# Mutating a nanobody against a peptidyl-prolyl isomerase

A phenylalanine in a loop of the target, a eukaryotic peptidyl-prolyl cis-trans isomerase, offers an aromatic surface on which several side chains of the starting nanobody rest. All structures and outcomes here come from computation, and none has been checked by experiment.

Target sequence: MFGPTATASHVLVKDRARAEALKAEIEADVAGGAPLRAKFARVAEQHSTCPSAKKGGELGAFKPGQMVKEFDAVVFSGEIGAVLGPVDTQFGSHLILVTDREEAKK

Starting nanobody: EVQLQASGGGLVQPGGSLRLSCAASGIGSRINVMSWYRQAPGKQREVVATIYDDGSTNYQDSVEGRFTISRDMAKNTVYLQMNSLKPEDTAVYFCNAIILENGFRQYWGQGTQVTVSS

Folding the sequences together gives this model.
């Protein structure tokens, strides 16, 4: 049985305003030539409150249902290679970077 | 593998009490958040009560003052004491655990039915 999978990273911060500021910082630096994955990882290391911060925000691969509902919804529909969010959950606000997504096989 | 086992549901009259239990096993990391959710027929699953690893708690407004969430850290078990039960509390109740060290993963137990009927 094969379902969809996604690989993503995130930055988790306490409130939405902080997440929006970090998103703007990432997008501005990328527009100026910074590599997106590297910039996103540094922001996660510096600012994220999740233990994944030590790994640049990496969460590994997962299937629908393995994350909280709000997070899952964005990961499985959002654009790969874009800074998604902010997404609010009971833990705060998330920025999300989907690095890979495999569709369900038929 | 992490497994959650919920129990303690049943049939009670309005004004009655029940205590739900949820035991976690297969734990290799500290559980950061444990919650009780409920789902009434035809409705979406909703969070009822949450307890964090620092002991702080949060409750849905409709149950605050009537329900109490607590945990036994040594047994990795969370409880929901439900007092002054009302027919609108009728639902399947599920426990949930979130482990941030496991890549921000959540885990669900099987549901236990609570029915409040006169």
């Amino acid at each position: 049985m094969f379902g969809p999978t996604a690989t993503a990273s995130h930055v988790l911060v306490k409130d939405r305003a902080r997440a929006e500021a970090l998103k703007a910082e990432i997008e501005a630096d990328v527009a100026g030539g910074a590599p997106l994955r590297a910039k996103f990882a540094r922001v996660a290391e510096q600012h994220s409150t999740c233990p994944s911060a030590k790994k640049g925000g990496e969460l590994g691969a997962f299937k629908p249902g393995q994350m909280v509902k709000e997070f899952d919804a964005v990961v499985f529909s959002g654009e790969i290679g874009a800074v998604l969010g902010p997404v609010d959950t009971q833990f705060g606000s998330h920025l999300i970077l989907v690095t890979d997504r495999e569709e369900a096989k038929k | 593998e992490v497994q959650l086992q919920a129990s303690g549901g049943g049939l009670v009259q309005p004004g009655g009490s029940l205590r739900l239990s949820c035991a976690a096993s297969g734990i290799g990391s500290r559980i950061n958040v444990m919650s009780w959710y409920r789902q009434a027929p035809g409705k979406q699953r909703e969070v009822v009560a949450t307890i964090y690893d620092d002991g702080s708690t949060n409750y849905q407004d409709s149950v605050e003052g009537r329900f109490t969430i607590s945990r036994d850290m040594a047994k990795n078990t969370v409880y929901l004491q439900m007092n002054s039960l009302k027919p609108e509390d009728t639902a399947v109740y599920f426990c949930n655990a979130i482990i941030l060290e496991n890549g921000f993963r959540q885990y669900w137990g099987q549901g236990t039915q609570v029915t409040v009927s006169s």

Residues are numbered sequentially along each chain, not by an antibody scheme. That phenylalanine is the target's Phe91, and the nanobody reaches it mainly through its third binding loop, CDR3. Each round mutates the working design, the best so far, and is compared with it.

## Round 1: Gly103 to Pro, Phe104 to Ser

This variant's predicted affinity is far lower. In CDR3, Gly103 grazes the target's Leu59 and Met67, while Phe104 nestles among its His10, Met67, Val68, Phe71, Phe91 and His94. The variant has no reliable placement. Serine may leave this largely nonpolar pocket unfilled, or proline may distort the loop.

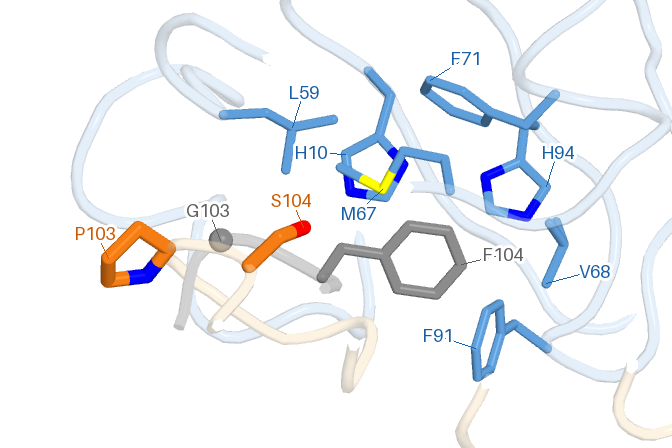
Gly103 to Pro and Phe104 to Ser near His10, Met67 and Phe91, with old side chains gray, new ones orange and target residues blue. Throughout, dashed lines are the polar contacts of just the one model drawn; some don't hold up in repeat predictions, and the text doesn't count them.

## Round 2: Tyr52 to Phe, Asn102 to Pro

This variant is expected to bind more weakly than the working design. Tyr52 in CDR2 only brushes the target's Gln90, and Asn102 in CDR3 has no lasting contact. With the new binding mode uncertain, the contacts cannot explain the loss, though proline could restrict the loop's shape.

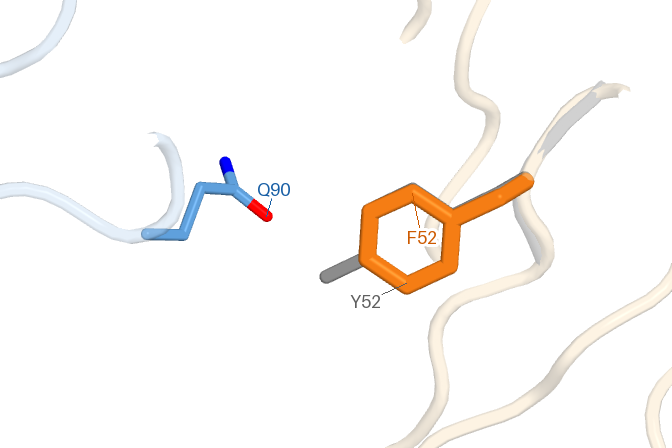
Tyr52 to Phe beside the target's Gln90, with the variant overlaid on the earlier pose.

## Round 3: Val33 to Arg, Ser35 to Asn

The predicted effect on binding is strongly unfavorable. In CDR1, Val33 lies against the target's Phe91 and Ser35 skims its Gln90. Both replacements are larger, and arginine brings a charge, so crowding may be why no convincing complex emerges.

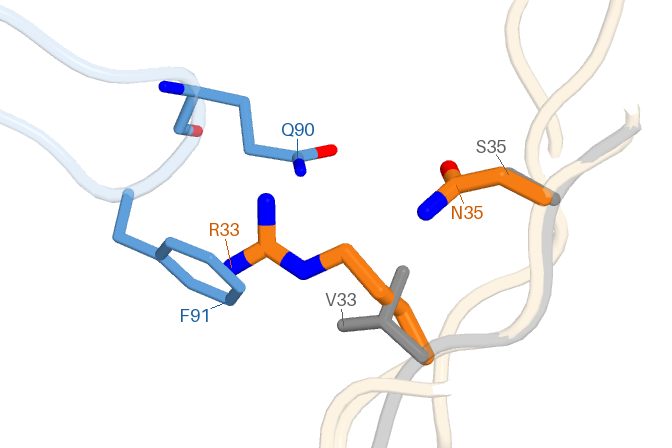
Val33 to Arg and Ser35 to Asn near the target's Gln90 and Phe91, overlaid on the earlier pose.

## Round 4: Ile98 to Gln

Once glutamine is in place, computed affinity falls. Ile98 in CDR3 leans on the target's Phe91, whereas the variant cannot be positioned with confidence. A polar amide is probably a poor substitute for hydrocarbon against this ring.

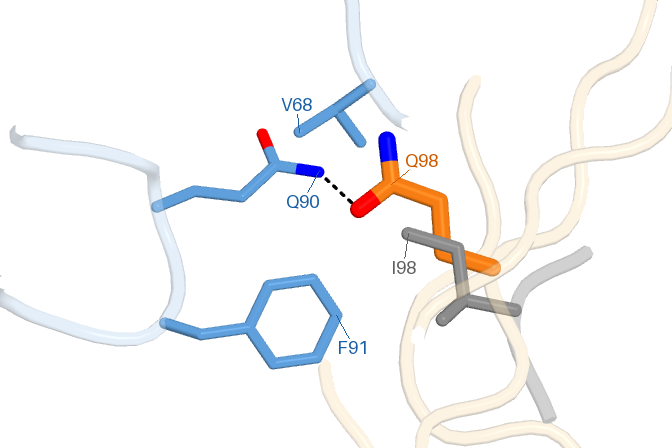
Ile98 to Gln near the target's Val68, Gln90 and Phe91.

## Round 5: Glu101 to Met

The methionine variant loses predicted affinity. Glu101 in CDR3 rests on the target's Pro51, and the variant's placement is unclear. Methionine could in principle suit a proline ring, so the old contact does not explain the result.

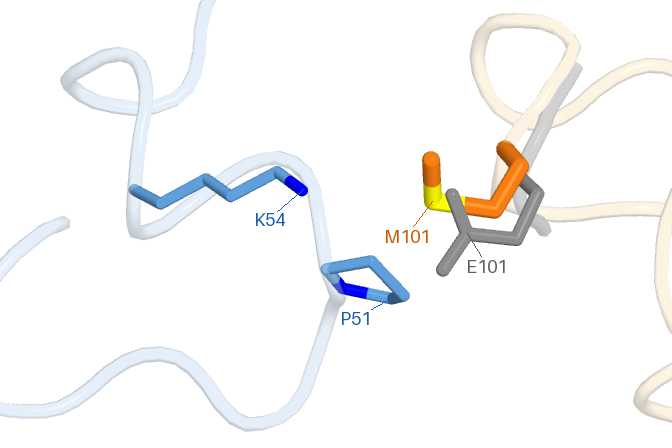
Glu101 to Met near the target's Pro51 and Lys54.

## Round 6: Gly103 to Lys, Phe104 to Ser

The model calls this a worse binder. Serine again removes the ring from the target's pocket, while lysine adds length and charge near its Leu59 and Met67. No dependable pose results, and either mutation could be responsible.

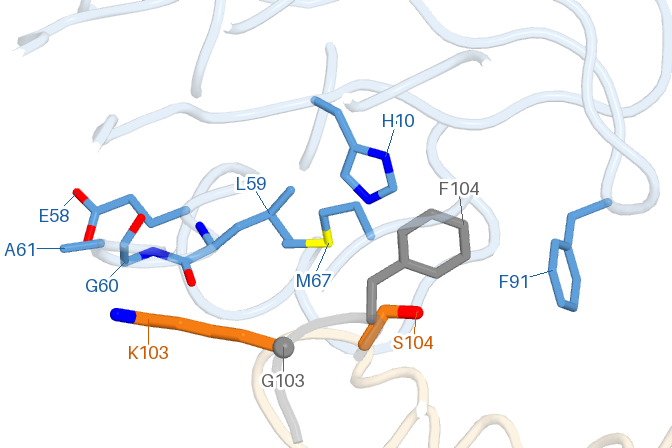
Gly103 to Lys and Phe104 to Ser near the target's His10, Leu59 and Met67, overlaid on the earlier pose.

## Round 7: Phe104 to Tyr, Gln106 to His

Modelled affinity is much lower for this pair. Gln106 in CDR3 hydrogen-bonds to the target's backbone at Gly65, Gln66 and Met67, and lies against Met67 and Val68. The variant finds no clear position. Histidine may not reproduce that network, and tyrosine's hydroxyl may not fit the pocket.

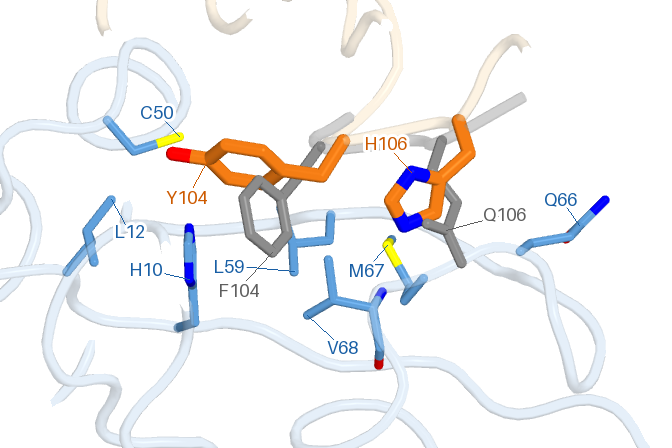
Phe104 to Tyr and Gln106 to His near the target's His10, Gln66, Met67 and Val68.

## Round 8: Tyr52 to Phe, Ile98 to Val

This variant is expected to bind more strongly, and it becomes the working design. Phe52 brushes the target's Gln90 as tyrosine did, and Val98 keeps the contact with its Phe91. Both mutations trim a side chain, but the unchanged contacts do not reveal which helps. Phe52 is evidently tolerable, which casts suspicion on the proline in round 2.

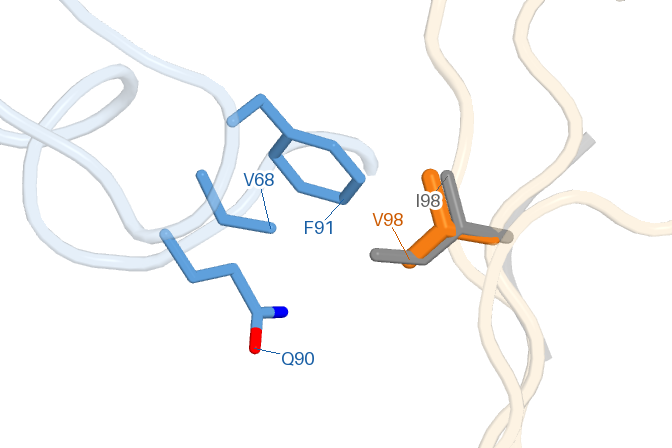
Ile98 to Val near the target's Val68, Gln90 and Phe91.

## Round 9: Leu100 to Ile

The computed verdict is strongly unfavorable. Leu100 in CDR3 touches the target's Pro51 and Phe91, but the isoleucine variant has no trustworthy pose. The two residues are isomers, so shape is the likely cause: isoleucine branches right beside the backbone.

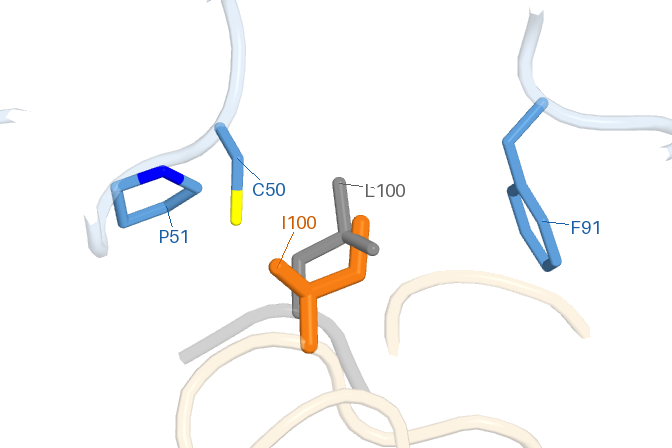
Leu100 to Ile near the target's Cys50, Pro51 and Phe91.

## Round 10: Phe104 to Pro

With proline here, predicted affinity rises, and the mutation joins the working design. Pro104 gives up the target's His10 but keeps Met67, Val68, Phe71, Phe91 and His94, and adds a backbone hydrogen bond with Val68. An isomerase of this kind recognizes proline, so the pocket plausibly suits the compact ring.

The binder's Val98 now also reaches the target's Val68, and Asn102 hydrogen-bonds to its Lys55. In exchange, Leu100 leaves the target's Pro51, and Arg105 releases its Ala61 and Phe62.

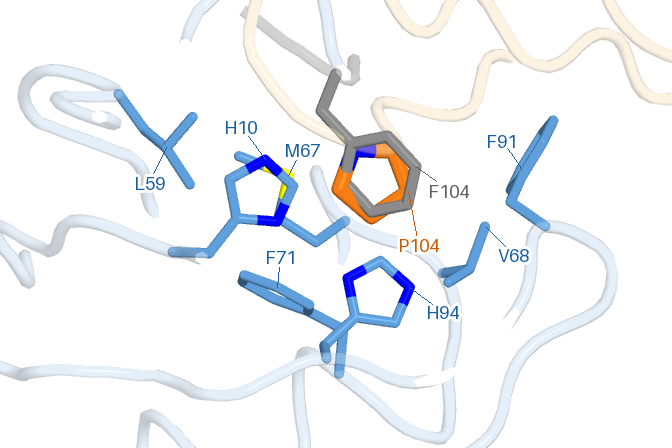
Phe104 to Pro among the target's His10, Met67, Val68, Phe71, Phe91 and His94.

## Round 11: Val98 to Phe

This variant loses much of its predicted affinity. Phe98 touches the target's Val68 and Phe91, just as valine does. However, the binder's Gln106 stops packing against Met67 and Val68, although Asn102 gains a hold on the target's Leu59. The bulky ring probably pushes the loop out of position.

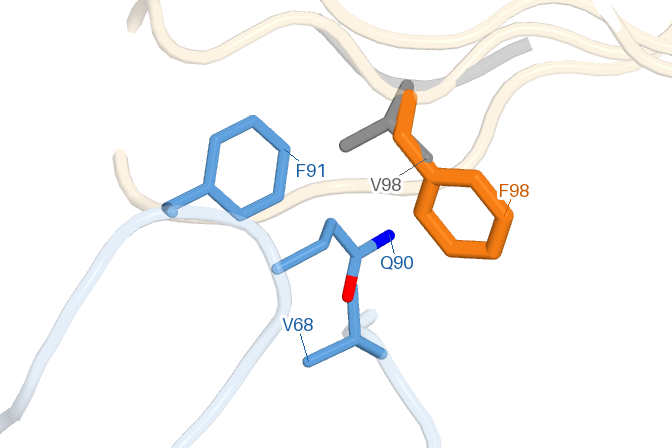
Val98 to Phe near the target's Val68, Gln90 and Phe91.

## Round 12: Phe52 to His, Pro104 to Gln

The prediction is a far worse binder. His52 sits closer to the target's Gln90, but Gln104 keeps only Met67 from the pocket and loses the backbone bond with Val68. The binder's Val98 and Asn102 also lose contacts, while Arg105 and Gln106 gain some. The vacated pocket is the likelier cause, though the pairing leaves that unproven.

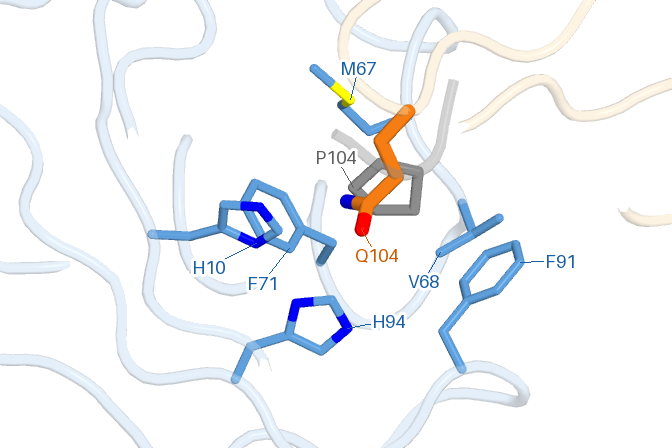
Pro104 to Gln near the target's Met67, Val68, Phe71 and His94.

## Round 13: Phe52 to Trp, Gly103 to Leu

This variant's computed affinity is far lower. Phe52 lightly touches the target's Gln90, and Gly103 passes close to its His10, Cys50, Leu59 and Met67. Both mutations add bulk where room may be scarce, and no credible pose remains.

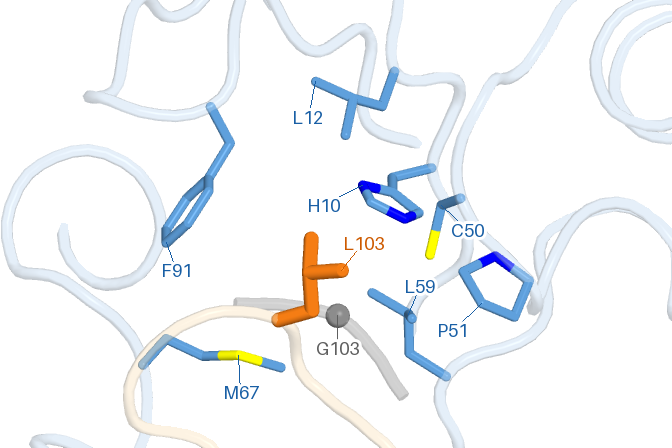
Gly103 to Leu near the target's His10, Cys50, Leu59 and Met67.

## Round 14: Pro104 to Leu

The leucine variant is expected to bind much more weakly. Proline's pocket packing and its bond with the target's Val68 give way to an uncertain placement. Since leucine is also nonpolar, the pocket seems to select for shape as well as hydrophobicity.

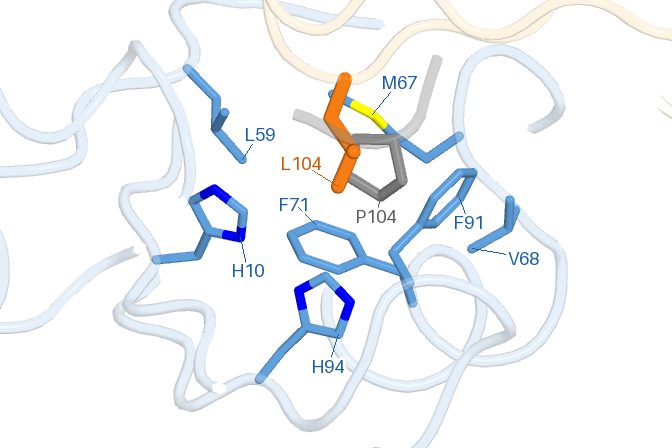
Pro104 to Leu near the target's Met67, Val68, Phe71 and Phe91.

## Round 15: Val33 to Ser, Leu100 to Met

The predicted effect on binding is favorable, and both mutations enter the working design. Met100 retains the contacts leucine has by now, with the target's Leu12, Cys50 and Phe91. Ser33 keeps Phe91 but gives up Gln90, while the binder's Phe52 settles against both. Arg105 regains its bond to the target's Ala61 backbone, and Pro104 leaves Phe91. A smaller residue 33 may make room for Phe52, or flexible methionine may fit better.

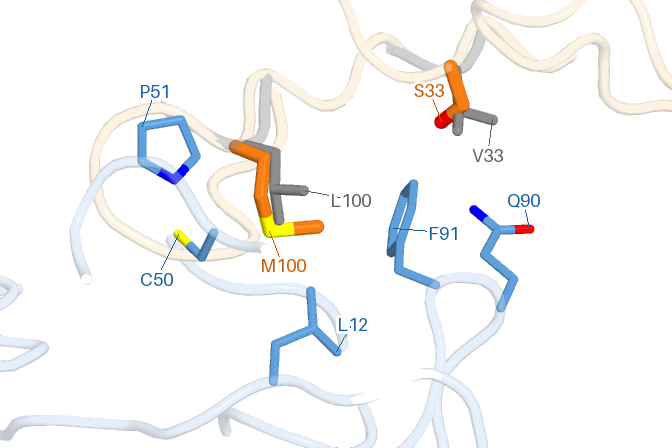
Val33 to Ser and Leu100 to Met near the target's Leu12, Cys50, Gln90 and Phe91.

## Round 16: Glu101 to Gln, Gly103 to Asn

Once both are present, modelled affinity drops sharply. Glu101 now only skims the target's Cys50, Pro51 and Ser52, and Gly103 still lies near its His10 and Leu59. The variant's pose is unresolved. Losing the charge could matter, as could losing glycine's small size and backbone freedom.

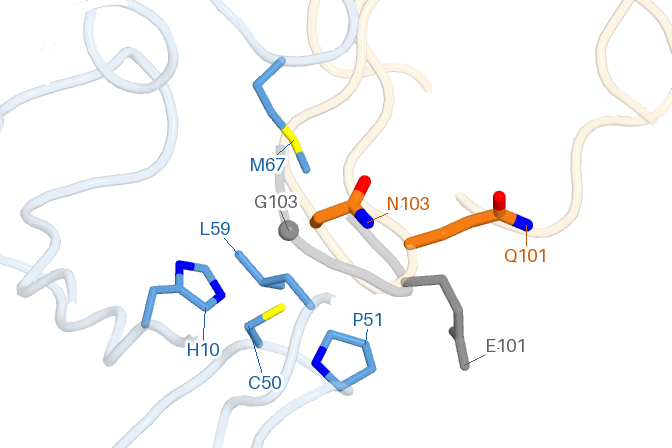
Glu101 to Gln and Gly103 to Asn near the target's His10, Cys50, Pro51 and Leu59.

## Round 17: Glu101 to Asn, Gln106 to Arg

This variant suffers a large loss of predicted affinity. Asn101 keeps glutamate's faint contacts. Arg106 preserves the bonds to the target's Gln66 and Met67 but loses the one to Gly65. The binder's Ser33 and Phe52 slip off Phe91 and Arg105 releases Ala61, while Asn102 gains Leu59 and Pro104 regains Phe91. The longer arginine may shift the interface, but neither mutation is tested alone.

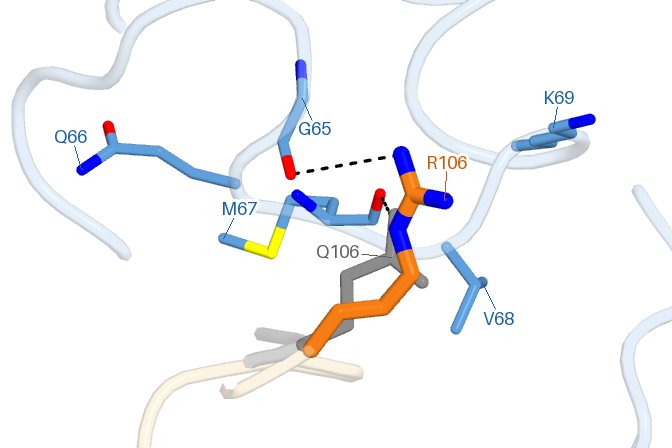
Gln106 to Arg near the target's Gly65, Gln66, Met67 and Val68.

## What this target wants

The best design comes from round 15 and is predicted, with a confident interface, to bind far better than the start. It carries Ser33, Phe52, Val98, Met100 and Pro104.

Final nanobody: EVQLQASGGGLVQPGGSLRLSCAASGIGSRINSMSWYRQAPGKQREVVATIFDDGSTNYQDSVEGRFTISRDMAKNTVYLQMNSLKPEDTAVYFCNAVIMENGPRQYWGQGTQVTVSS

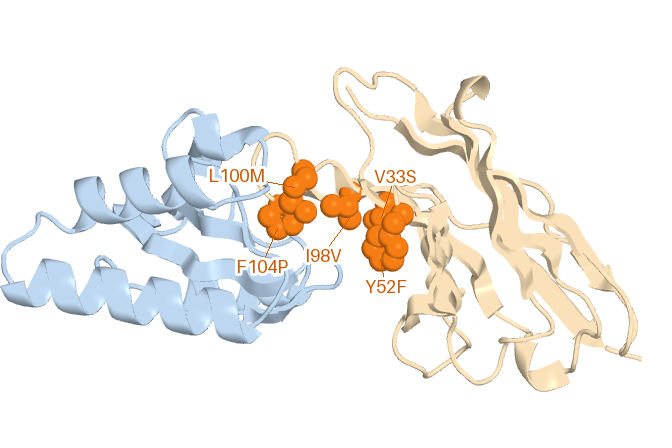
The final complex, with the target pale blue, the nanobody pale orange and its changed side chains as orange spheres.

The predictions favor proline at binder position 104, in the pocket formed by the target's Met67, Val68, Phe71 and His94. Beside it, the binder's Arg105 and Gln106 hydrogen-bond to the target's backbone, and Asn102 reaches its Lys55. Around the target's Phe91, they favor a small residue at 33, phenylalanine at 52, a compact aliphatic side chain at 98, and methionine or leucine at 100.

The clearest things to avoid are glutamine or phenylalanine at 98, isoleucine at 100, methionine at 101 and leucine at 104. The predictions also favor keeping Glu101, Gly103 and Gln106, although the evidence for the last two comes only from paired mutations.